The target is a cyclic nucleotide-binding domain-containing protein from Leptolyngbyales: MSQGVYKGPFILGILSESDICWLREVGTIEEIPAGTVLIEGGKPLTSFYIILGGRLSVSVQEPEPHEVTQISVGEVLGEMSFVDTTPPLATVTAIDDCLVLSVSHYKLASKFQQDTGFAYRFYRAIALFLSSRLRRTTAQLGYGGTHE

The starting design is a 94-residue minibinder: SEEEIEKLEELLAEQRAFLKKQQANLRRLQRVLDKLAREYRRAGGSGGEMTPEYEEALREIERILKESQKNLRAFRRNIEATERTLERMERAAQ

Computed backbone of the complex, before any changes:
């Protein structure tokens, strides 16, 4: 049985112990049944999610509705909508029964105002997360390029 | 075969969507980083300048974004190669 490259939630491995404690204290653990639309593309999003269990499908509407990738434990959602307050472009639907940590954008913004150090650590974590997602998905999509 | 062409078209669509999304994400994060730096300097930087810890964090984020941009440029070249392969296969099927 392969453990893969999962080391638990990826973003939580970058933040300090106190940052993680804060997220757990202010966040809500939610069970998301299979088939549930967690994020609807084009609609305002007010929460940041960390995937604790299960898999979700990420789909876009253009040029036609289609799945572009799947995400699972350790990945985050809603980070870019928090970063610049724009609605997400993709729809995210649970494939399995999922478990997520939900954190309000409002509470994150409030924390940033009170704790500049947290703000920098959080943005660093997002940057590292995006870099990791890029490398992983590039391998998946670039590997398909060997079909030439 | 027509099946191989269709599969490659689907892959190319996925590659293009991924590239577009990641480019947008990097631009968004860069804009927030620039805004954060400006706001810190405008407020006098709590003593006139950024603390060494925050300045180092900002440089690390910039480095990560630059490396990600480099990787996206390489990925775009893979898309271009896939496009050329698809064009050859489509001509051969005619």
């Amino acid at each position: 049985m392969s453990q893969g490259v999962y080391k638990g939630p990826f973003i939580l491995g970058i933040l300090s112990e106190s940052d993680i404690c804060w997220l757990r204290e202010v966040g809500t653990i939610e069970e998301i049944p299979a088939g549930t639309v967690l994020i609807e593309g084009g609609k305002p999003l007010t929460s940041f999610y960390i995937i604790l269990g299960g898999r979700l499908s990420v789909s876009v509407q253009e040029p036609e509705p289609h799945e572009v990738t799947q995400i699972s434990v350790g990945e985050v959602l809603g980070e870019m909508s928090f970063v610049d307050t724009t609605p997400p472009l993709a729809t995210v639907t649970a494939i399995d029964d999922c478990l997520v940590l939900s954190v309000s954008h409002y509470k994150l913004a409030s924390k940033f105002q009170q704790d500049t150090g947290f703000a920098y650590r959080f943005y660093r974590a997002i940057a590292l997360f995006l870099s990791s997602r890029l490398r992983r998905t590039t391998a998946q999509l670039g590997y398909g390029g060997t079909h030439e | 075969s027509e099946e191989e062409i269709e599969k490659l078209e689907e892959l190319l669509a996925e590659q293009r969507a991924f590239l577009k999304k990641q480019q947008a994400n990097l631009r968004r994060l860069q804009r927030v980083l620039d805004k954060l730096a400006r706001e810190y300097r405008r407020a006098g930087g709590s003593g006139g300048e950024m603390t060494p810890e925050y300045e180092e964090a900002l440089r690390e984020i910039e480095r990560i974004l630059k490396e990600s941009q480099k990787n996206l440029r390489a990925f775009r070249r893979n898309i271009e190669a896939t496009e050329r392969t698809l064009e050859r296969m489509e001509r051969a099927a005619q």

The binder lays two helices across a largely helical face of the target. Its nonpolar side chains cover target residues running from Tyr120 and Tyr123 past Ala127 and Leu134 to Leu141. Binder Arg28 and Arg31 form salt bridges with target Asp84, and binder Glu60 forms one with target Arg124.

All structures and effects on binding described here are computed predictions, not measurements. Each variant is made from, and compared with, the best design so far, called the baseline.

## Variant 1: L65N/L72E

L65N/L72E is predicted to impair binding. In the baseline, binder Leu72 rests against target Leu134, while binder Leu65 only grazes target Ala127. The variant cannot be placed reliably on the target, so its contacts are unknown. A charge beside Leu134 may be costly, or losing two leucines may loosen the binder's own packing. The starting design remains the baseline.

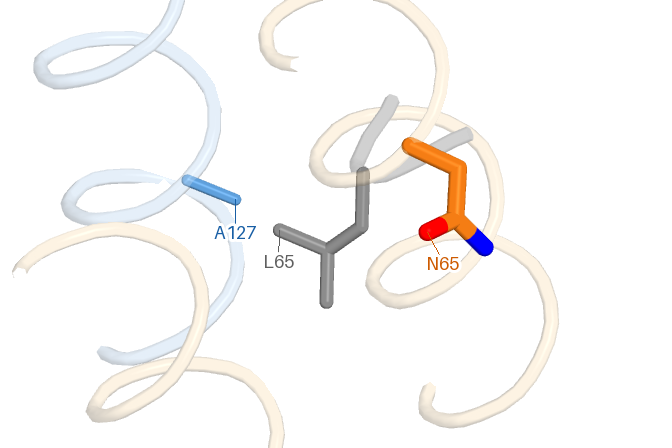
L65N near target Ala127, with the variant laid onto the baseline's pose, the old side chain in gray, the new one in orange and the target in blue. These views use one predicted model apiece and draw its polar contacts as dashes; the text follows the consensus of the predictions, so the two can differ.

## Variant 2: Q15E/Q22N/L36T

The predicted effect of Q15E/Q22N/L36T is negative. Binder Gln15 hydrogen-bonds to the backbone of target Leu141, binder Gln22 lies loosely near target Leu130, and binder Leu36 contacts target Tyr123. No dependable binding mode emerges after mutation. Glutamate lacks glutamine's hydrogen-bond donor, and threonine offers less nonpolar surface than leucine; either loss could contribute. The variant is discarded.

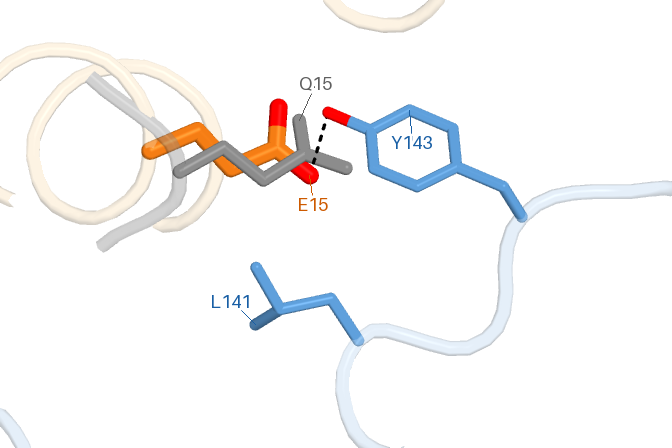
Q15E with target Leu141 and Tyr143.

## Variant 3: F18W/N25V/F75M

F18W/N25V/F75M is expected to hurt binding. Binder Phe18 and Phe75 together cover target Leu134, Thr137, Thr138 and Leu141, while binder Asn25 meets target Met80 and Leu130. All three replacements are hydrophobic, yet the variant's position on the target becomes uncertain. Shape may therefore matter as much as hydrophobicity, although no single mutation can be blamed. None is kept.

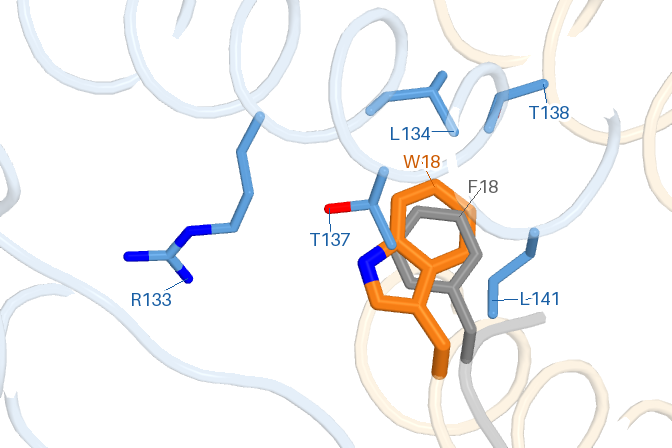
F18W among target Arg133, Leu134, Thr137, Thr138 and Leu141, with the variant laid onto the baseline's pose.

## Variant 4: Q15N/K20R/E60K

Q15N/K20R/E60K is predicted to be damaging. Binder Lys20 has no consistent target contact, but the other two positions do. Asparagine may be too short to reach the backbone of target Leu141, and lysine at binder position 60 would turn the salt bridge with target Arg124 into a repulsion. These remain inferences, since the variant yields no trustworthy complex. The baseline stands.

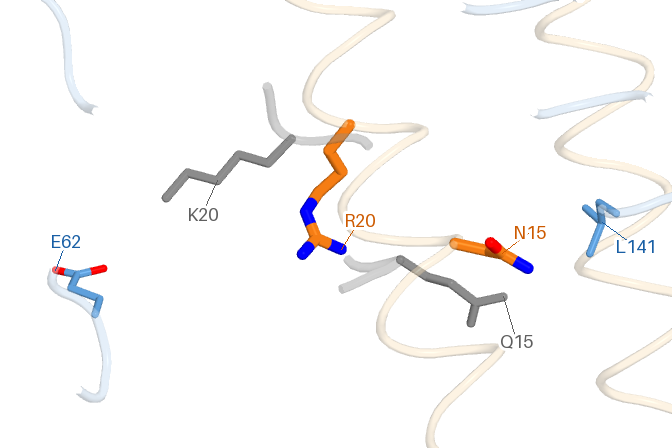
Q15N and K20R with target Glu62 and Leu141.

## Variant 5: L29I/Y54Q

L29I/Y54Q is predicted to impair binding. Binder Leu29 sits against target Val83, Ile126 and Ala127, and binder Tyr54 lies over target Thr116, Gly117 and Tyr120. Isoleucine branches closer to the backbone than leucine and may fill its space less well, while glutamine gives up an aromatic ring. The variant finds no well-defined placement, and the two effects cannot be separated. It is set aside.

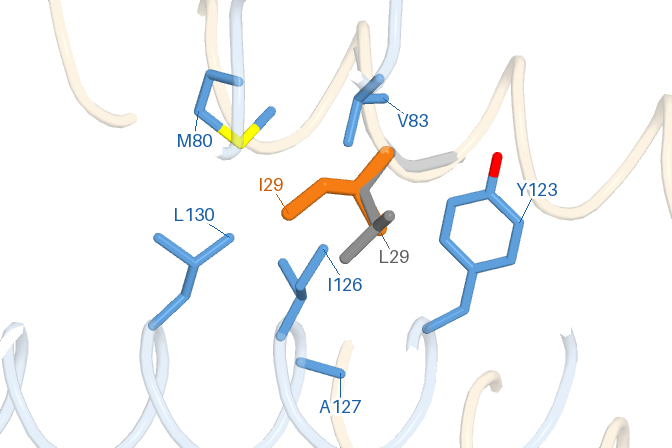
L29I among target Met80, Val83, Tyr123, Ile126, Ala127 and Leu130, with the variant laid onto the baseline's pose.

## Variant 6: L36P

For L36P, the predicted effect is negative. Binder Leu36 contacts target Tyr123 from within the first helix. Proline cannot donate a backbone hydrogen bond, so it probably distorts that helix as well as removing the leucine's contact. No reliable complex results, and leucine stays.

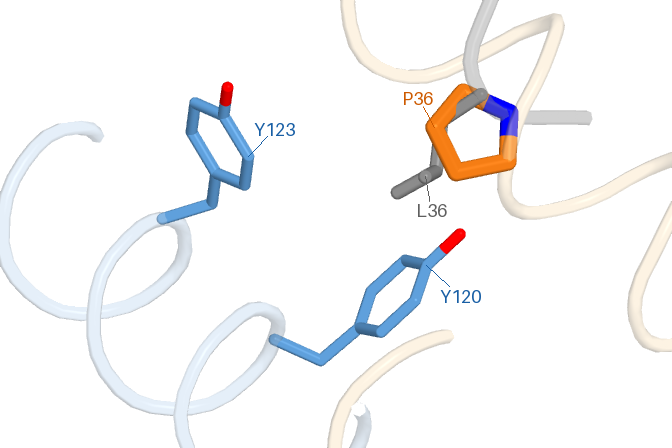
L36P with target Tyr120 and Tyr123.

## Variant 7: L11K/K21H/L29F

L11K/K21H/L29F is predicted to improve binding. Binder Phe29 keeps the leucine's contacts with target Ile126 and Ala127, gives up Val83, and adds Met80, Tyr123 and Leu130. A broad ring plausibly fills this hydrophobic hollow better than either leucine or isoleucine. Binder His21 reaches target Val68, where lysine had no lasting contact.

There are losses too: binder Lys11 only brushes target Leu141, which the leucine lay against, and binder Gln15 loses its hydrogen bond to that residue. The credit belongs to the three mutations jointly, and they form the new baseline.

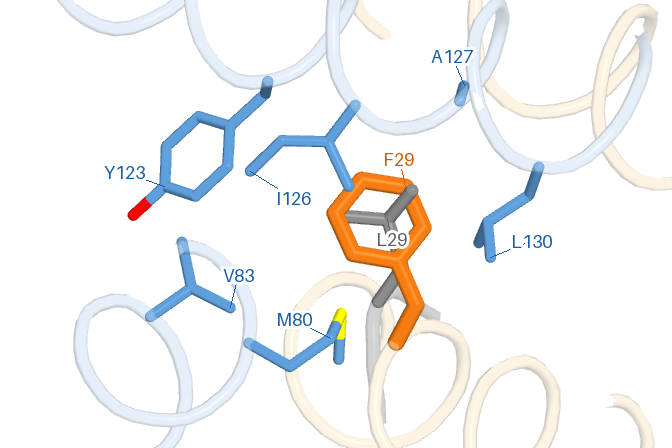
L29F among target Met80, Val83, Tyr123, Ile126, Ala127 and Leu130.

## Variant 8: H21Y/N71D

H21Y/N71D is expected to help binding. Whereas binder His21 touches only target Val68, Tyr21 also reaches target Val58, Val60, Leu89 and Ala90 and hydrogen-bonds to target Arg133. Tyrosine suits such a site, with a ring for the nonpolar strand and loop residues and a hydroxyl for a polar partner. Binder Asp71 contacts target Leu134 just as asparagine did. The contacts point to Tyr21 as the main contributor, though it is not tested alone. Both mutations are carried forward.

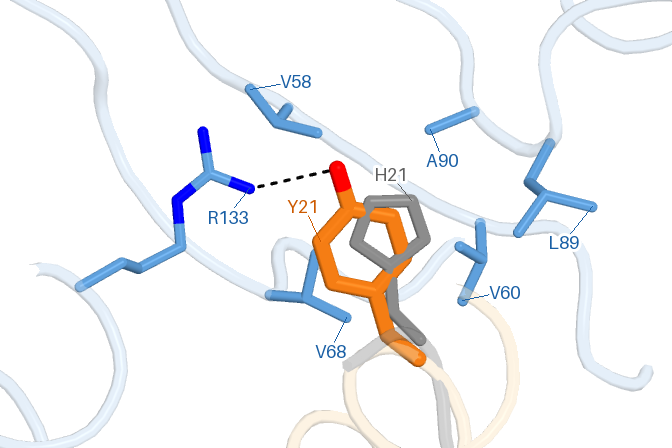
H21Y with target Val58, Val60, Val68, Leu89, Ala90 and Arg133.

## Variant 9: F18Y/K20T

F18Y/K20T is predicted to be damaging. Binder Tyr18 gains hydrogen bonds to target Thr137 and the backbone of target Arg133, but loses the phenylalanine's contact with target Val68. Binder Lys20, which in this baseline forms a salt bridge with target Glu62, gives way to a threonine with no stable partner. Binder Tyr21 also slips off target Val60. The added hydrogen bonds apparently fail to repay these losses, and the baseline is unchanged.

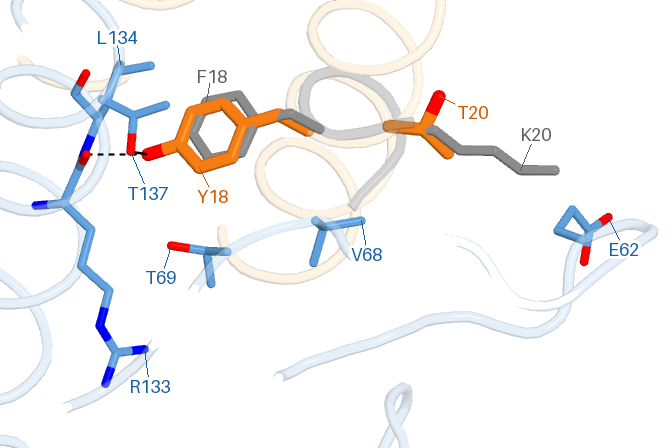
F18Y and K20T with target Glu62, Val68, Thr69, Arg133, Leu134 and Thr137.

## Variant 10: E14K

E14K is predicted to be advantageous. Binder Glu14 no longer has a consistent target contact in the baseline, whereas Lys14 lies against target Leu141, probably using its long aliphatic stem. Nearby, binder Gln15 recovers its hydrogen bond to the Leu141 backbone, and binder Phe18 trades target Arg133 for Thr138 and Leu141. One substitution thus seems to reseat this whole end of the helix. The variant becomes the baseline.

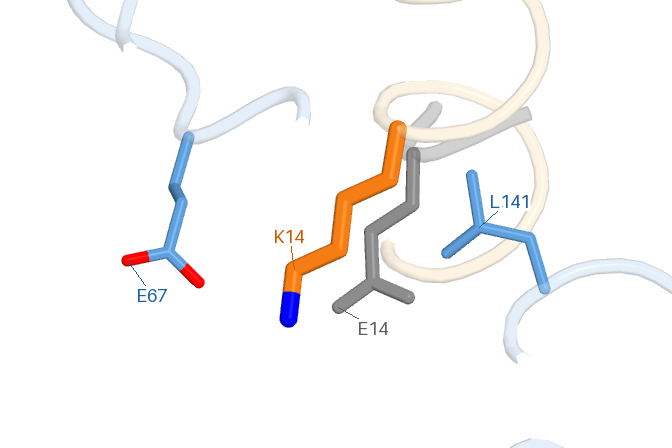
E14K with target Glu67 and Leu141.

## Variant 11: F18H/Q22K/L26F

F18H/Q22K/L26F is predicted to impair binding severely, and the binder shifts on the target. Binder His18 retains only target Val68, abandoning Leu134, Thr137, Thr138 and Leu141. Binder Lys22 meets target Thr137 but loses the glutamine's hydrogen bond to the backbone of target Leu130. Binder Phe26, like the leucine before it, makes only glancing contact. A smaller, more polar ring at position 18 probably anchors the helix poorly, though the change at 22 may matter as much. The variant is discarded.

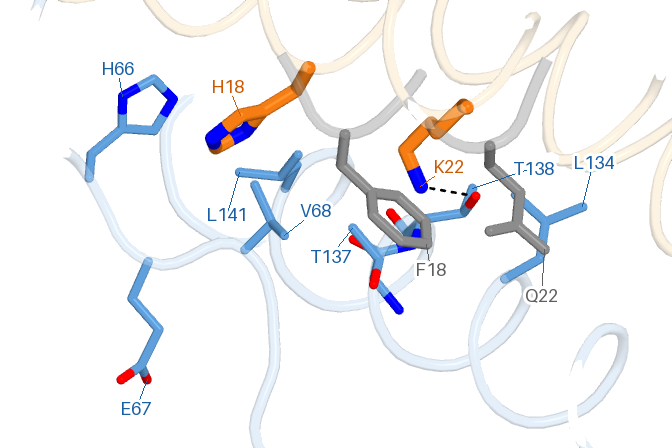
F18H and Q22K with target His66, Glu67, Val68, Leu134, Thr137, Thr138 and Leu141.

## Variant 12: N25A/L26E/Y54Q

The predicted effect of N25A/L26E/Y54Q is positive. Binder Gln54 keeps the tyrosine's contact with target Tyr120 and adds a hydrogen bond to target Thr116. Binder Ala25 sits more loosely against target Leu130 than asparagine did, and position 26 remains marginal. The smaller alanine may let its neighbors settle, since binder Phe18 and Tyr21 both gain packing against target Arg133.

Y54Q also appears in variant 5, where the outcome is the opposite, so either L29I is the problem there or the value of glutamine depends on its surroundings. All three mutations join the baseline.

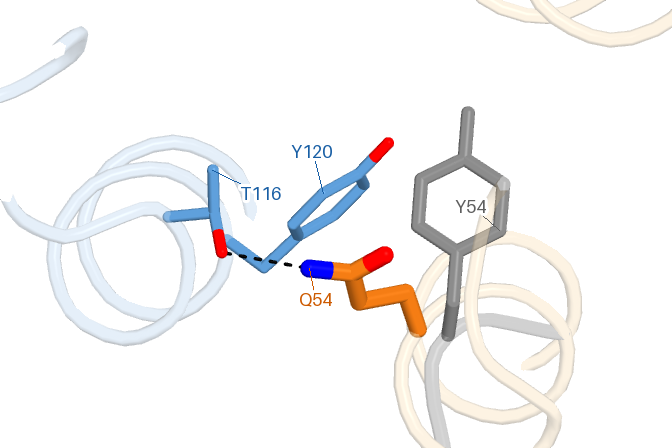
Y54Q with target Thr116 and Tyr120.

## Variant 13: A17T/R28D/L72Y

A17T/R28D/L72Y is expected to hurt binding greatly. Binder Arg28 forms a salt bridge with target Asp84, hydrogen-bonds to target Thr86 and Pro87, and lies against target Met80 and Leu89. Asp28 keeps only Met80 and would be expected to repel Asp84. Binder Tyr72 loses the leucine's contact with target Leu134. The binder moves, and although its Thr17 reaches target Val60 and His66, it loses its contacts around target Leu141. The charge reversal is a likely cause, but is not isolated. The baseline stands.

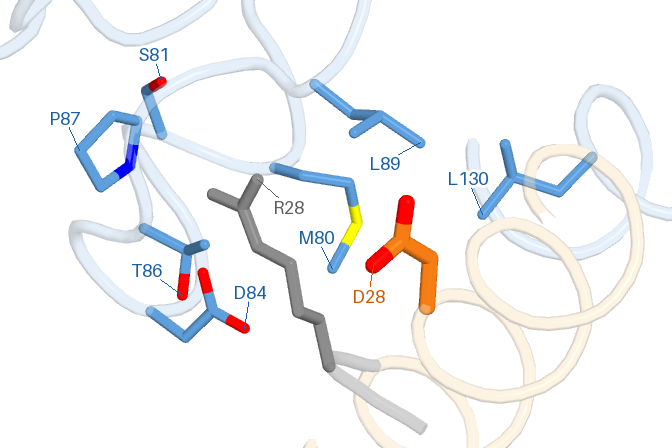
R28D with target Met80, Ser81, Asp84, Thr86, Pro87, Leu89 and Leu130.

## Variant 14: V32K

V32K is predicted to be tolerated, with essentially no change in binding. Binder Val32 contacts target Val83, Asp84 and Tyr123. Lysine keeps Val83 and gains a salt bridge with Asp84 and a hydrogen bond to the backbone of target Met80. However, it gives up Tyr123, and binder Arg28 loses a hydrogen bond to target Thr86. Gains and losses seem to cancel, and valine is retained.

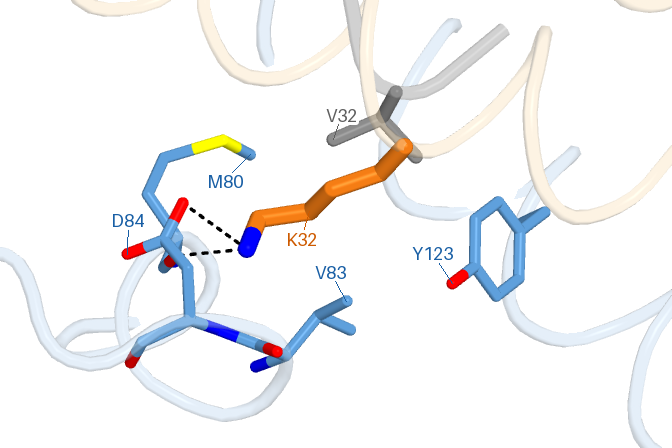
V32K with target Met80, Val83, Asp84 and Tyr123.

## Variant 15: A24N

A24N is expected neither to help nor to hurt. Binder Asn24 presses against target Leu89, which alanine only skims, but binder Arg28 loses its own contact with Leu89 and its hydrogen bond to the backbone of target Pro87. The new contact appears merely to displace existing ones, so alanine stays.

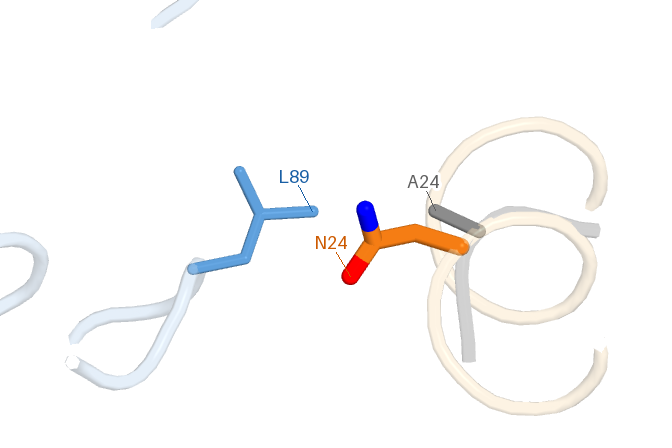
A24N with target Leu89.

## The final design

The best design is variant 12, which differs from the start by L11K/E14K/K21Y/N25A/L26E/L29F/Y54Q/N71D. It is predicted to bind far better than the starting design, and its interface is modelled with confidence.

Its sequence is: SEEEIEKLEEKLAKQRAFLKYQQAAERRFQRVLDKLAREYRRAGGSGGEMTPEQEEALREIERILKESQKDLRAFRRNIEATERTLERMERAAQ

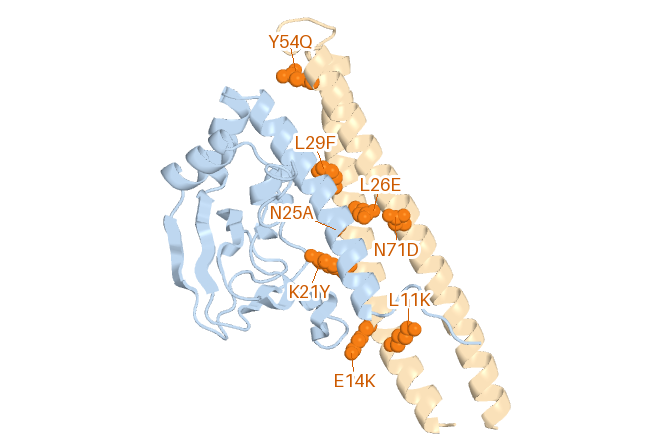
The whole final complex, with the target in pale blue, the binder in pale orange and the side chains that differ from the start as orange spheres.

## What the target wants

The predictions favor three aromatic anchors on the binder's first helix: Phe18 against the target helix from Arg133 to Leu141, Tyr21 between target Val58, Val68, Leu89 and Arg133, and Phe29 in the hollow bounded by target Met80, Tyr123 and Leu130. Binder Leu36, Ile61, Ile64, Leu72 and Phe75 extend this nonpolar surface.

Around it, the favored designs pair binder Arg28 with target Asp84 and the adjoining loop, binder Lys20 with target Glu62, and binder Glu60 with target Arg124. Glutamines at binder positions 15, 22 and 54 supply hydrogen bonds, and lysine at 14 is preferred to glutamate beside target Leu141. Lysine at 32 and asparagine at 24 are tolerated without predicted gain.

The predictions argue against proline at binder position 36, charge reversal at 28 or 60, and replacing Gln15, Phe18, Gln22 or Leu72. Apart from the proline, these cautions rest on combined mutations and are less certain individually. Throughout, a new hydrogen bond or salt bridge appears to offer little when it displaces contacts already in place.